Q: The target is the BACK domain of human Kelch-like protein 15: CAEIMRLLDDFGVNIEGVREKLDTFLLDNFVPLMSRPDFLSYLSFEKLMSYLDNDHLSRFPEIELYEAVQSWLRHDRRRWRHTDTIIQNIRFCLMTPTSVFEKVK

The starting antibody Fv, numbered sequentially along each chain, is: VH: QVQLVQSGAEVKKPGASVKVSCKASGYTFTDHIINWMRQAPGQGLEWMGWINPYNGKTTYADKFQGRVTFTLDTSISTAYMELSRLRSDDTAVYYCARDKGYFFFPYGAFDIWGQGTLVTVSS VL: DVVMTQSPLSLPVTLGQPASISCRSSQSFDESNGDAIVHWYLQKPGQSPQLLIYLVDERASGVPDRFSGSGSGTDFTLKISRVEAEDVGVYYCMQGTQSPPTFGQGTKLEIK

Predicted starting complex, target first:
Amino acid sequence: CAEIMRLLDDFGVNIEGVREKLDTFLLDNFVPLMSRPDFLSYLSFEKLMSYLDNDHLSRFPEIELYEAVQSWLRHDRRRWRHTDTIIQNIRFCLMTPTSVFEKVK
Amino acid sequence: QVQLVQSGAEVKKPGASVKVSCKASGYTFTDHIINWMRQAPGQGLEWMGWINPYNGKTTYADKFQGRVTFTLDTSISTAYMELSRLRSDDTAVYYCARDKGYFFFPYGAFDIWGQGTLVTVSS
Amino acid sequence: DVVMTQSPLSLPVTLGQPASISCRSSQSFDESNGDAIVHWYLQKPGQSPQLLIYLVDERASGVPDRFSGSGSGTDFTLKISRVEAEDVGVYYCMQGTQSPPTFGQGTKLEIK
């Protein structure tokens, strides 16, 4: 999975149907993919932000998205500077007000 | 302006309890873990534990387990520390401090500290 | 618990001269990503502690560049390239790699 994504990005391939199918697959499986080191290595800040802008991720519980982002940040210390922007994007996408306490399921 | 403002000094008798407040302003309260420390007169710093304002989860240092309770009132951006069964060696300045990192990725570094609350325990 | 041992405990320094404070941990912080969680604070007389250096070598906001941090394994160092009068106070190192986070005993910096 990660190898094919790198090939498409490295060669600048923009076959519209293939990229759309790939992005849909990645969005459908976003949370489990974020536990894979090869996916974390592949996923740039720009690509992550494009996925987080997608309403499709609102199907995942907010806490799962935070845990996924935690994994992404831990993978490369140079990513830590992006934390504010990522948090704001997750909150905007979910449009959920901050609560007094959010229970863990 | 990001700040933490604590409640005023207190004088207590042994066996009593004290509750120190820590009001946050200038940032989103639920974004950052709140840590509690204390400093006995002329001594160094001692970590007491932390509370995660996002989910209410707490961790207490073993030394204080069973005597300390951390609570929140997020409607007024305030954290509380209550220490019970006070002894004379609990005399100290108590500090709250926020973790620089976000609640899901704390750095363990405390970038904003309250001004401190002196708690004196005397008979 | 990880013990953080500071040296020296008292550090008289002439204005304009360099200063160096050492902090040694009782356990090595060999992290897979190389990121020891060691921080430095200054507590000026009558004030709350303030963060100087975090994650071994990152300066906190507003901290002058005469302050620097370094180290790995068990040995961590805070350096002041040119001591100024406003640098007086007690310096604490702290580790956050292992729970519970623990502070060094403090190094009192004074102008002689």

A: Every structure and binding effect here is computed, and none is measured in an assay.

Q: What's the binding outcome of the first trial, heavy p.Tyr102His in CDR-H3?

A: A predicted reduction. Histidine offers a smaller, more polar ring than tyrosine, but neither version can be placed reliably on the target, so contacts cannot explain the drop. The starting design remains the incumbent, the best so far.

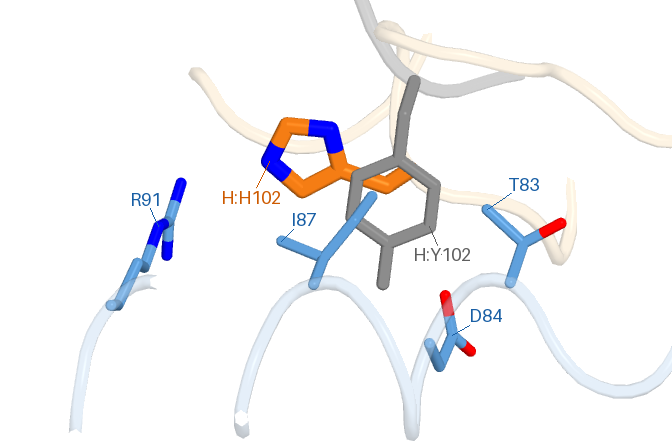
Heavy p.Tyr102His, with the old side chain gray, the new one orange, and target Thr83, Asp84, Ile87 and Arg91 blue. Here and below, any dashes link polar atoms that lie close in one sampled model; only those that persist from model to model count as bonds in the text.

Q: Is light p.Glu58Asp, in CDR-L2, a gain-of-affinity mutation?

A: No, predicted affinity is about the same. The side chain shortens by one carbon and keeps its negative charge. The binding geometry stays uncertain, and the mutation is not kept.

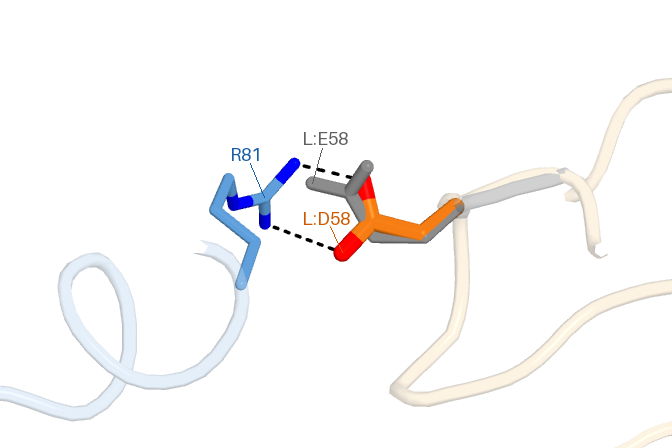
Light p.Glu58Asp with target Arg81, the old binder laid onto the new pose.

Q: How does heavy p.Tyr102Leu affect binding strength?

A: Computed binding strength decreases. There is still no dependable pose, but since histidine and leucine both fall short, tyrosine's large ring or its hydroxyl may matter. The tyrosine stays.

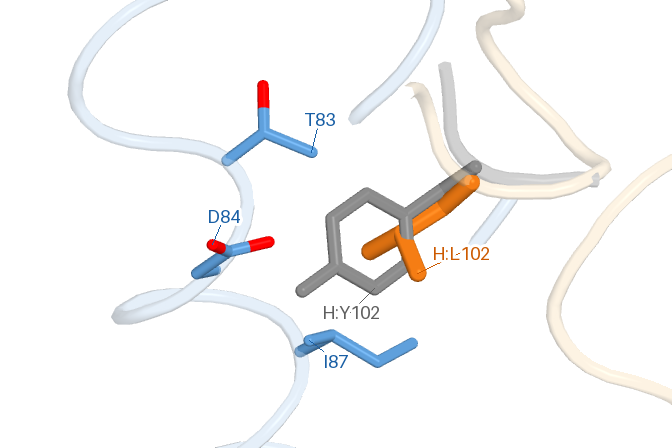
Heavy p.Tyr102Leu with target Thr83, Asp84 and Ile87.

Q: Does the heavy p.Asp31Thr variant bind more or less avidly than the incumbent?

A: Less avidly, by prediction. This CDR-H1 position gives up a negative charge for a neutral hydroxyl. The charge may be useful, though neither structure is certain enough to identify a partner. Aspartate is retained.

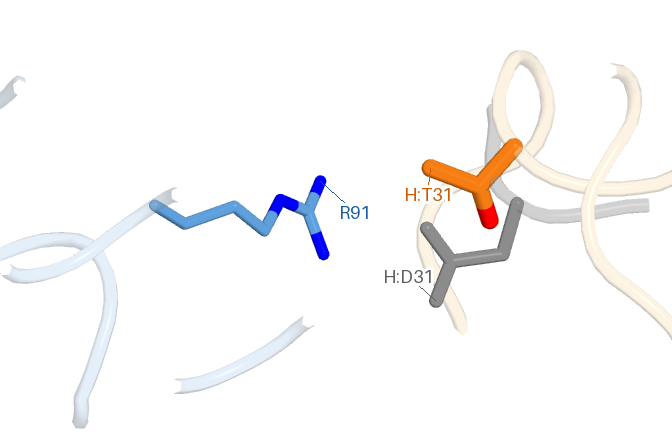
Heavy p.Asp31Thr with target Arg91.

Q: What's the outcome of heavy p.Tyr107Ile, in CDR-H3?

A: No meaningful shift in predicted binding. Exchanging the phenol ring for a branched hydrocarbon leaves the antibody's placement unresolved, and the starting design is still the incumbent.

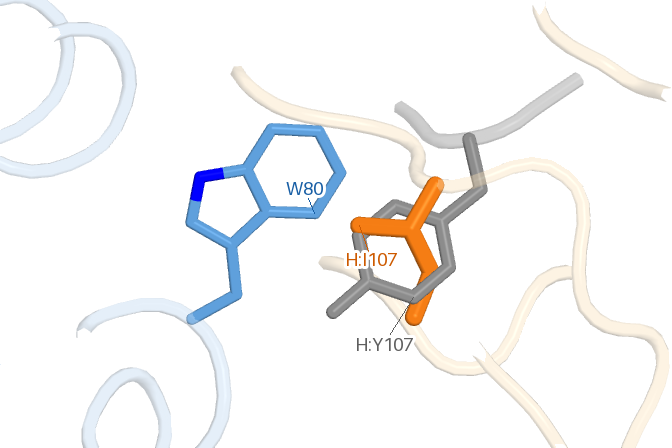
Heavy p.Tyr107Ile with target Trp80.

Q: Does heavy p.Tyr107Phe raise affinity?

A: Yes, predicted affinity improves. A credible pose emerges where there was none, with heavy Phe107 resting against target Trp80. Only a hydroxyl is removed, which suggests that a fully nonpolar ring suits the surroundings of that tryptophan better. This variant becomes the incumbent.

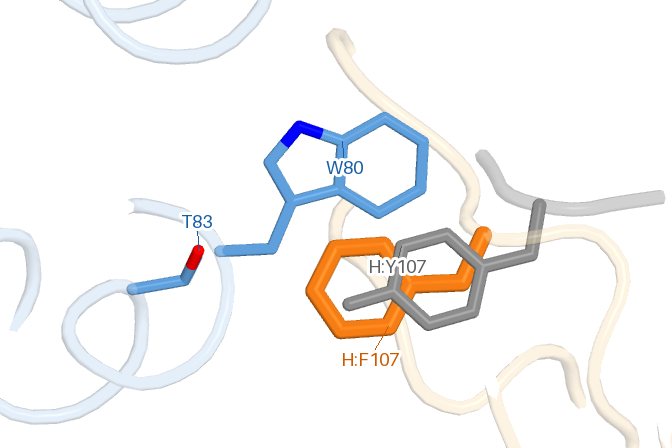
Heavy p.Tyr107Phe with target Trp80 and Thr83.

Q: What is the impact of light p.Ala36Ile, in CDR-L1, on binding strength?

A: Modelled binding strength decreases. Alanine only grazes target Arg77, and isoleucine does no more. The bulky, branched side chain may fit its own loop poorly, but the contacts do not show a cause. Alanine stays.

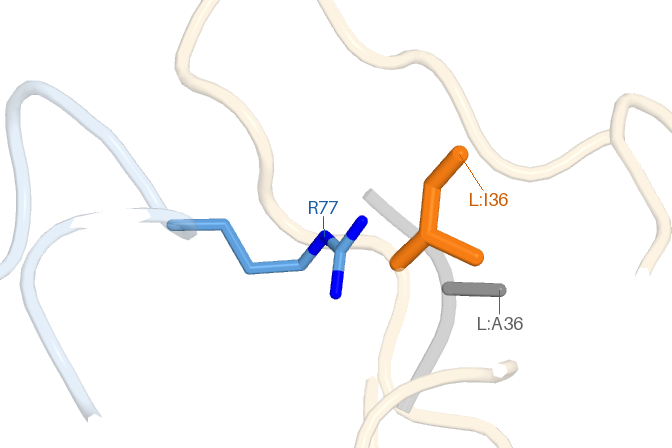
Light p.Ala36Ile with target Arg77.

Q: Does heavy p.Phe107Leu make the antibody bind more or less tightly than the incumbent?

A: Less tightly, in the prediction. Leucine still meets target Trp80, but heavy Tyr102 loses its packing with target Thr83, as does heavy Phe105 with target Gln70. New contacts, including heavy Phe103 against target Ile63 and light Asp35 against target Arg78, apparently do not make up for this rearrangement. Phenylalanine is kept.

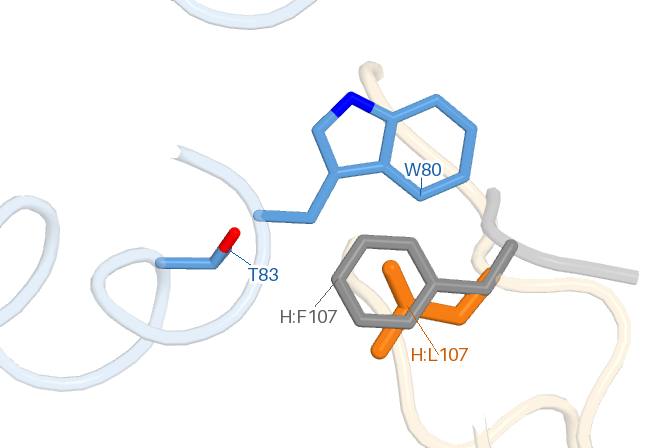
Heavy p.Phe107Leu with target Trp80 and Thr83.

Q: What's the binding outcome of heavy p.Phe103Ile, in CDR-H3?

A: A large predicted reduction. Heavy Phe103 lies against target Tyr66, and with isoleucine the complex no longer has a trustworthy pose. The pairing of aromatic rings may anchor the loop in a way that hydrophobicity alone cannot. The incumbent stands.

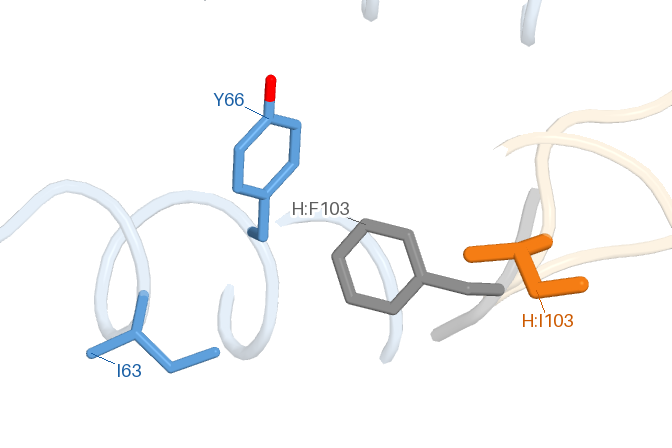
Heavy p.Phe103Ile with target Ile63 and Tyr66.

Q: Is the neighbouring mutation, heavy p.Phe104Leu, a gain in affinity?

A: No, computed affinity is essentially unchanged. Phenylalanine contacts target Tyr66, Val69, Gln70 and Ile87, and its backbone hydrogen-bonds to that glutamine. Leucine gives these up for a backbone hydrogen bond to target Arg74. New hydrogen bonds, from the heavy Tyr102 backbone to target Gln70 and from light Asp35 to the target Arg77 backbone, may compensate. The mutation is not carried forward.

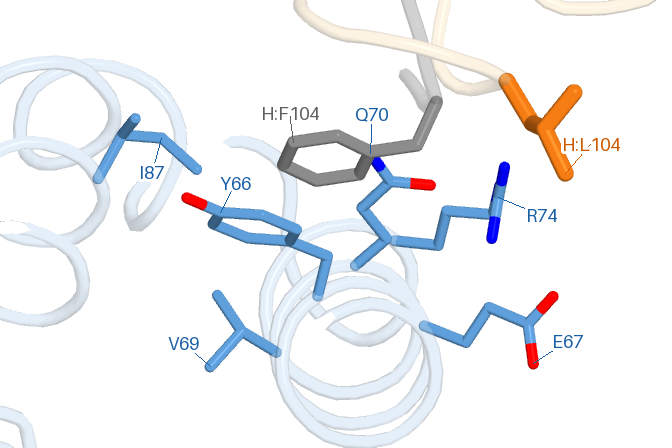
Heavy p.Phe104Leu with target Tyr66, Glu67, Val69, Gln70, Arg74 and Ile87.

Q: What does heavy p.Phe104Thr do to binding strength?

A: Predicted binding strength increases. Threonine surrenders phenylalanine's broad packing and merely brushes target Gln70, while the heavy Tyr102 backbone gains a hydrogen bond to that residue. Leucine allows the same bond without improving the design, so the bond alone is not the explanation. Perhaps a small polar side chain lets the loop settle more comfortably. This is the new incumbent.

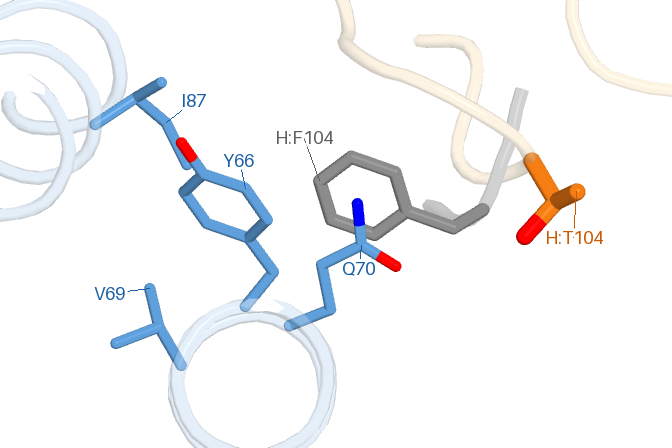
Heavy p.Phe104Thr with target Tyr66, Val69, Gln70 and Ile87.

Q: Does the heavy p.Tyr102Gly variant bind more or less avidly than that?

A: Far less avidly, as modelled. Tyrosine lies across target Thr83, Asp84 and Ile87 and hydrogen-bonds to the aspartate, in addition to its backbone bond with target Gln70. With glycine, no reliable placement remains. Removing the side chain probably costs both that contact surface and some loop rigidity, and tyrosine stays.

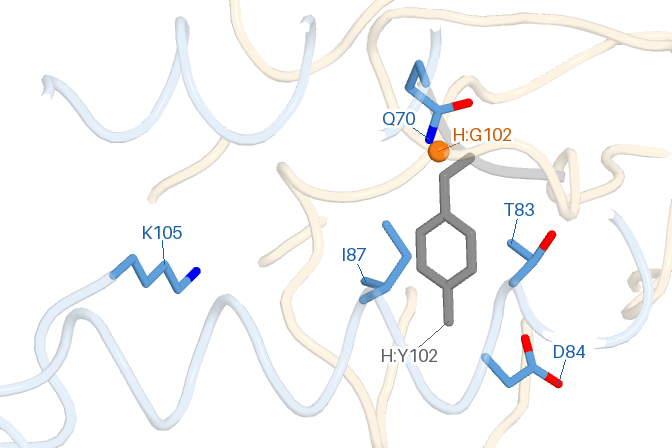
Heavy p.Tyr102Gly with target Gln70, Thr83, Asp84, Ile87 and Lys105.

Q: What's the outcome of the framework mutation light p.Tyr54Lys?

A: A reduction in predicted binding. Tyrosine skims target Arg81, whereas lysine makes no consistent contact, possibly because like charges repel. Light Leu55 and Asp57 engage that arginine, but heavy Tyr102 loses its hydrogen bond and packing with target Asp84, and heavy Phe107 leaves target Thr83. Those losses may outweigh the gains. The incumbent is unchanged.

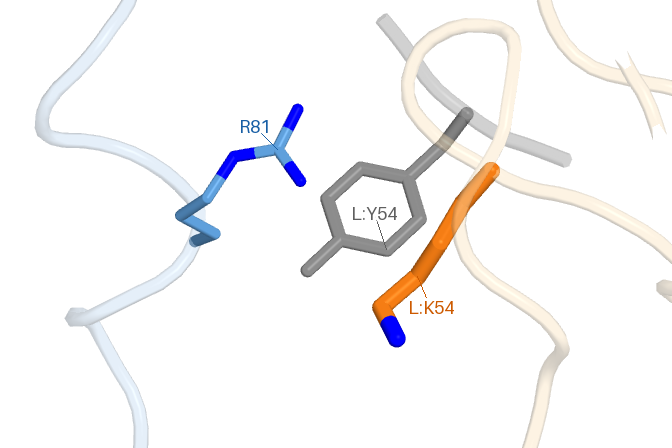
Light p.Tyr54Lys with target Arg81.

Q: Is heavy p.Phe105Leu, in CDR-H3, a gain-of-affinity mutation?

A: Yes, affinity is predicted to improve. Leucine nestles among the same target residues as phenylalanine: Gln70, Leu73, Arg74 and Trp80. Light Asn33 also gains a hydrogen bond to the target Arg74 backbone. A smaller hydrophobic side chain may fill this site adequately while letting the light chain approach. The mutation joins the incumbent.

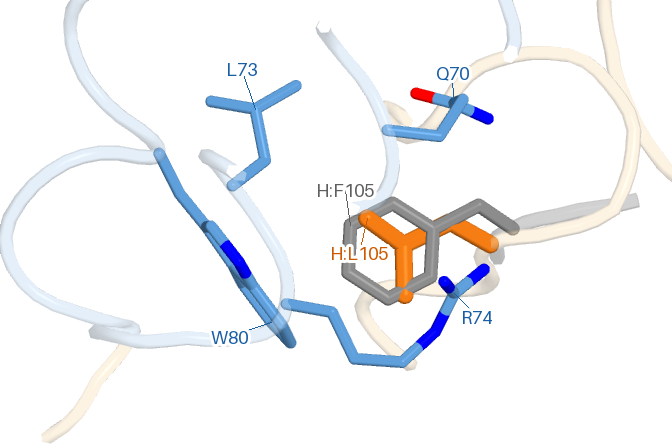
Heavy p.Phe105Leu with target Gln70, Leu73, Arg74 and Trp80.

Q: How does light p.Asp35Trp, in CDR-L1, affect binding strength?

A: Computed binding strength is largely unaffected. The backbone hydrogen bond to target Arg77 survives, and the salt bridge with target Arg78 gives way to tryptophan packing. Light Asn33 loses its bond to the target Arg74 backbone, while heavy Phe103 picks up target Gln70 and the light Asp30 backbone bonds to target Arg77. The exchanges seem to balance, and aspartate stays.

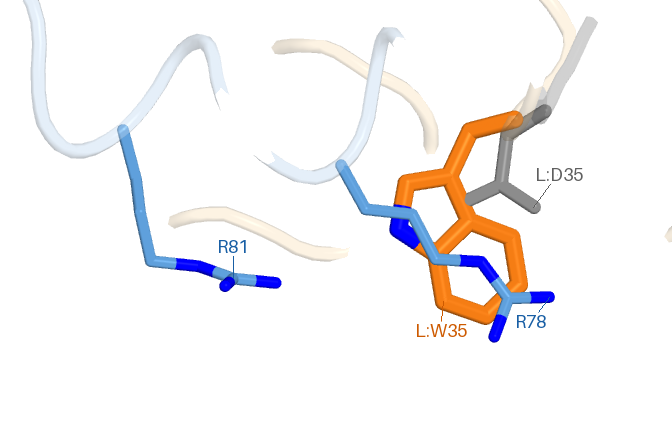
Light p.Asp35Trp with target Arg78 and Arg81.

Q: Does the reversion heavy p.Thr104Phe bind more or less tightly than the incumbent?

A: It is expected to bind less tightly. Where threonine lightly touches target Gln70 and Arg74, phenylalanine presses against target Tyr66, Gln70 and Ile87. However, heavy Lys100 loses its salt bridge with target Asp84, heavy Tyr102 its backbone bond to target Gln70, and heavy Phe103 its contact with target Tyr66. Despite added light-chain contacts, the ring appears to gain at its neighbours' expense. Threonine is retained.

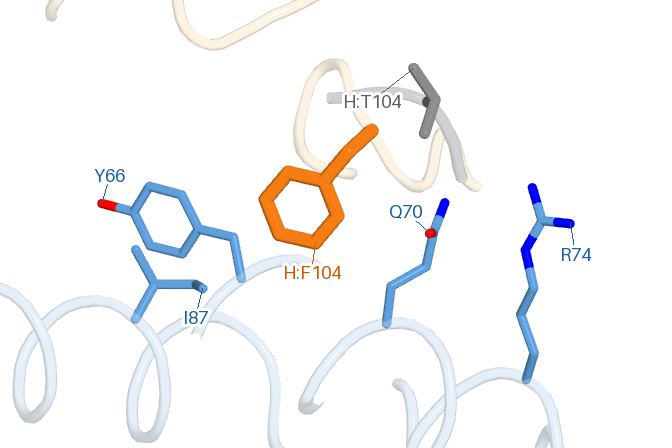
Heavy p.Thr104Phe with target Tyr66, Gln70, Arg74 and Ile87.

Q: What's the binding outcome of heavy p.Phe107Ile?

A: No meaningful predicted shift. Isoleucine keeps the contact with target Trp80 but not Thr83. Heavy Tyr102 and Thr104 gain hydrogen bonds to target Gln88 and Arg74 respectively, while light Asn33 and Asp35 lose polar contacts. A ring thus seems dispensable in this background, although the contacts do not explain why isoleucine brings no gain in the starting design. Phenylalanine stays.

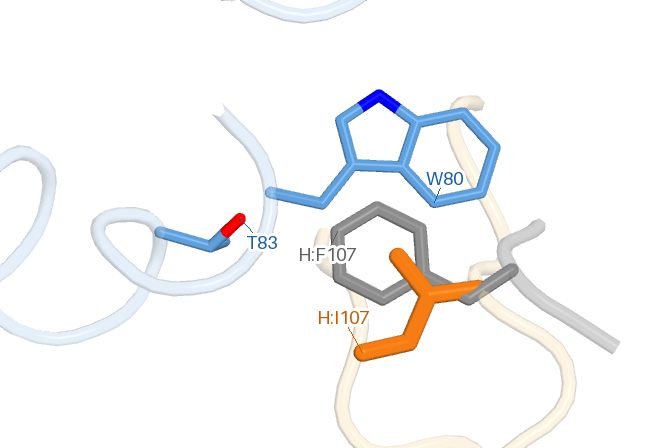
Heavy p.Phe107Ile with target Trp80 and Thr83.

Q: Does heavy p.Phe103Ala improve affinity?

A: No, predicted affinity falls sharply. Alanine loses the contact with target Tyr66 and finds no stable replacement. Heavy Tyr102 also loses its bonds to target Gln70 and Asp84, and new polar contacts from heavy Thr104 and light Asp35 do not rescue the design. As in the isoleucine trial at this position, the ring seems to help hold the loop in place. The incumbent stands.

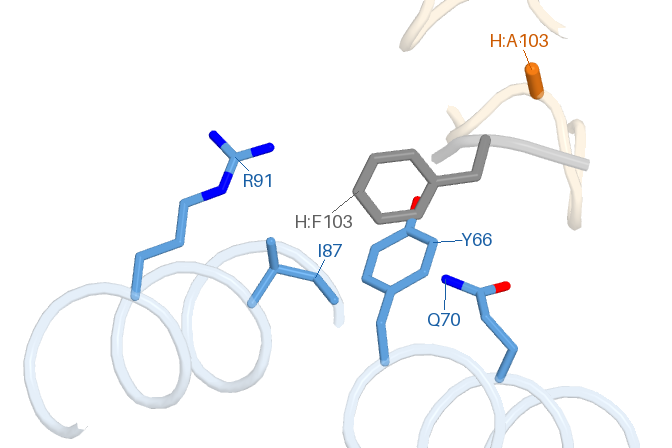
Heavy p.Phe103Ala with target Tyr66, Gln70, Ile87 and Arg91.

Q: Which design is best overall?

A: The one carrying heavy p.Phe104Thr/p.Phe105Leu/p.Tyr107Phe, with the light chain unchanged. It is predicted to bind far better than the start, though its modelled interface is only moderately certain. Its sequence is: VH: QVQLVQSGAEVKKPGASVKVSCKASGYTFTDHIINWMRQAPGQGLEWMGWINPYNGKTTYADKFQGRVTFTLDTSISTAYMELSRLRSDDTAVYYCARDKGYFTLPFGAFDIWGQGTLVTVSS VL: DVVMTQSPLSLPVTLGQPASISCRSSQSFDESNGDAIVHWYLQKPGQSPQLLIYLVDERASGVPDRFSGSGSGTDFTLKISRVEAEDVGVYYCMQGTQSPPTFGQGTKLEIK

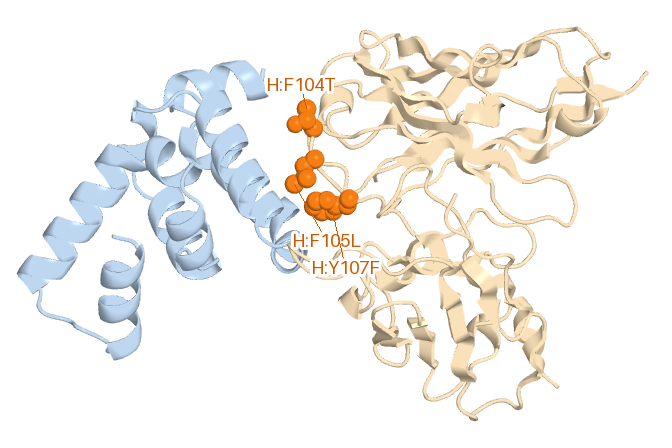
The whole final complex, with the target pale blue, the binder pale orange and the side chains that differ from the start as orange spheres.

Q: What does this target want from a binder?

A: The predictions favor a CDR-H3 that lays aromatic and hydrophobic side chains across the target's helices. Heavy Tyr102 supplies packing and a hydrogen bond around target Asp84, and heavy Phe103 a ring against target Tyr66. Around target Trp80, they favor leucine at heavy 105 and phenylalanine at heavy 107, where isoleucine is comparable in the final background. Small, polar threonine does best of those tried at heavy 104.

Complementary charges surround this core in the model: heavy Asp31 pairs with target Arg91, heavy Lys100 with target Asp84, light Glu58 with target Arg81, and light Asp35 with target Arg78, although tryptophan serves about as well at light 35. Light Asn33 hydrogen-bonds to target Arg74 and Arg77, while light Ile37 and Leu55 give nonpolar cover to target Arg77 and Trp80.

The predictions argue against replacing heavy Tyr102, Phe103 or Asp31, and against phenylalanine at heavy 104, leucine at heavy 107, isoleucine at light 36 and lysine at light 54. They favor a loop that fits as a whole over one residue with extensive contacts of its own.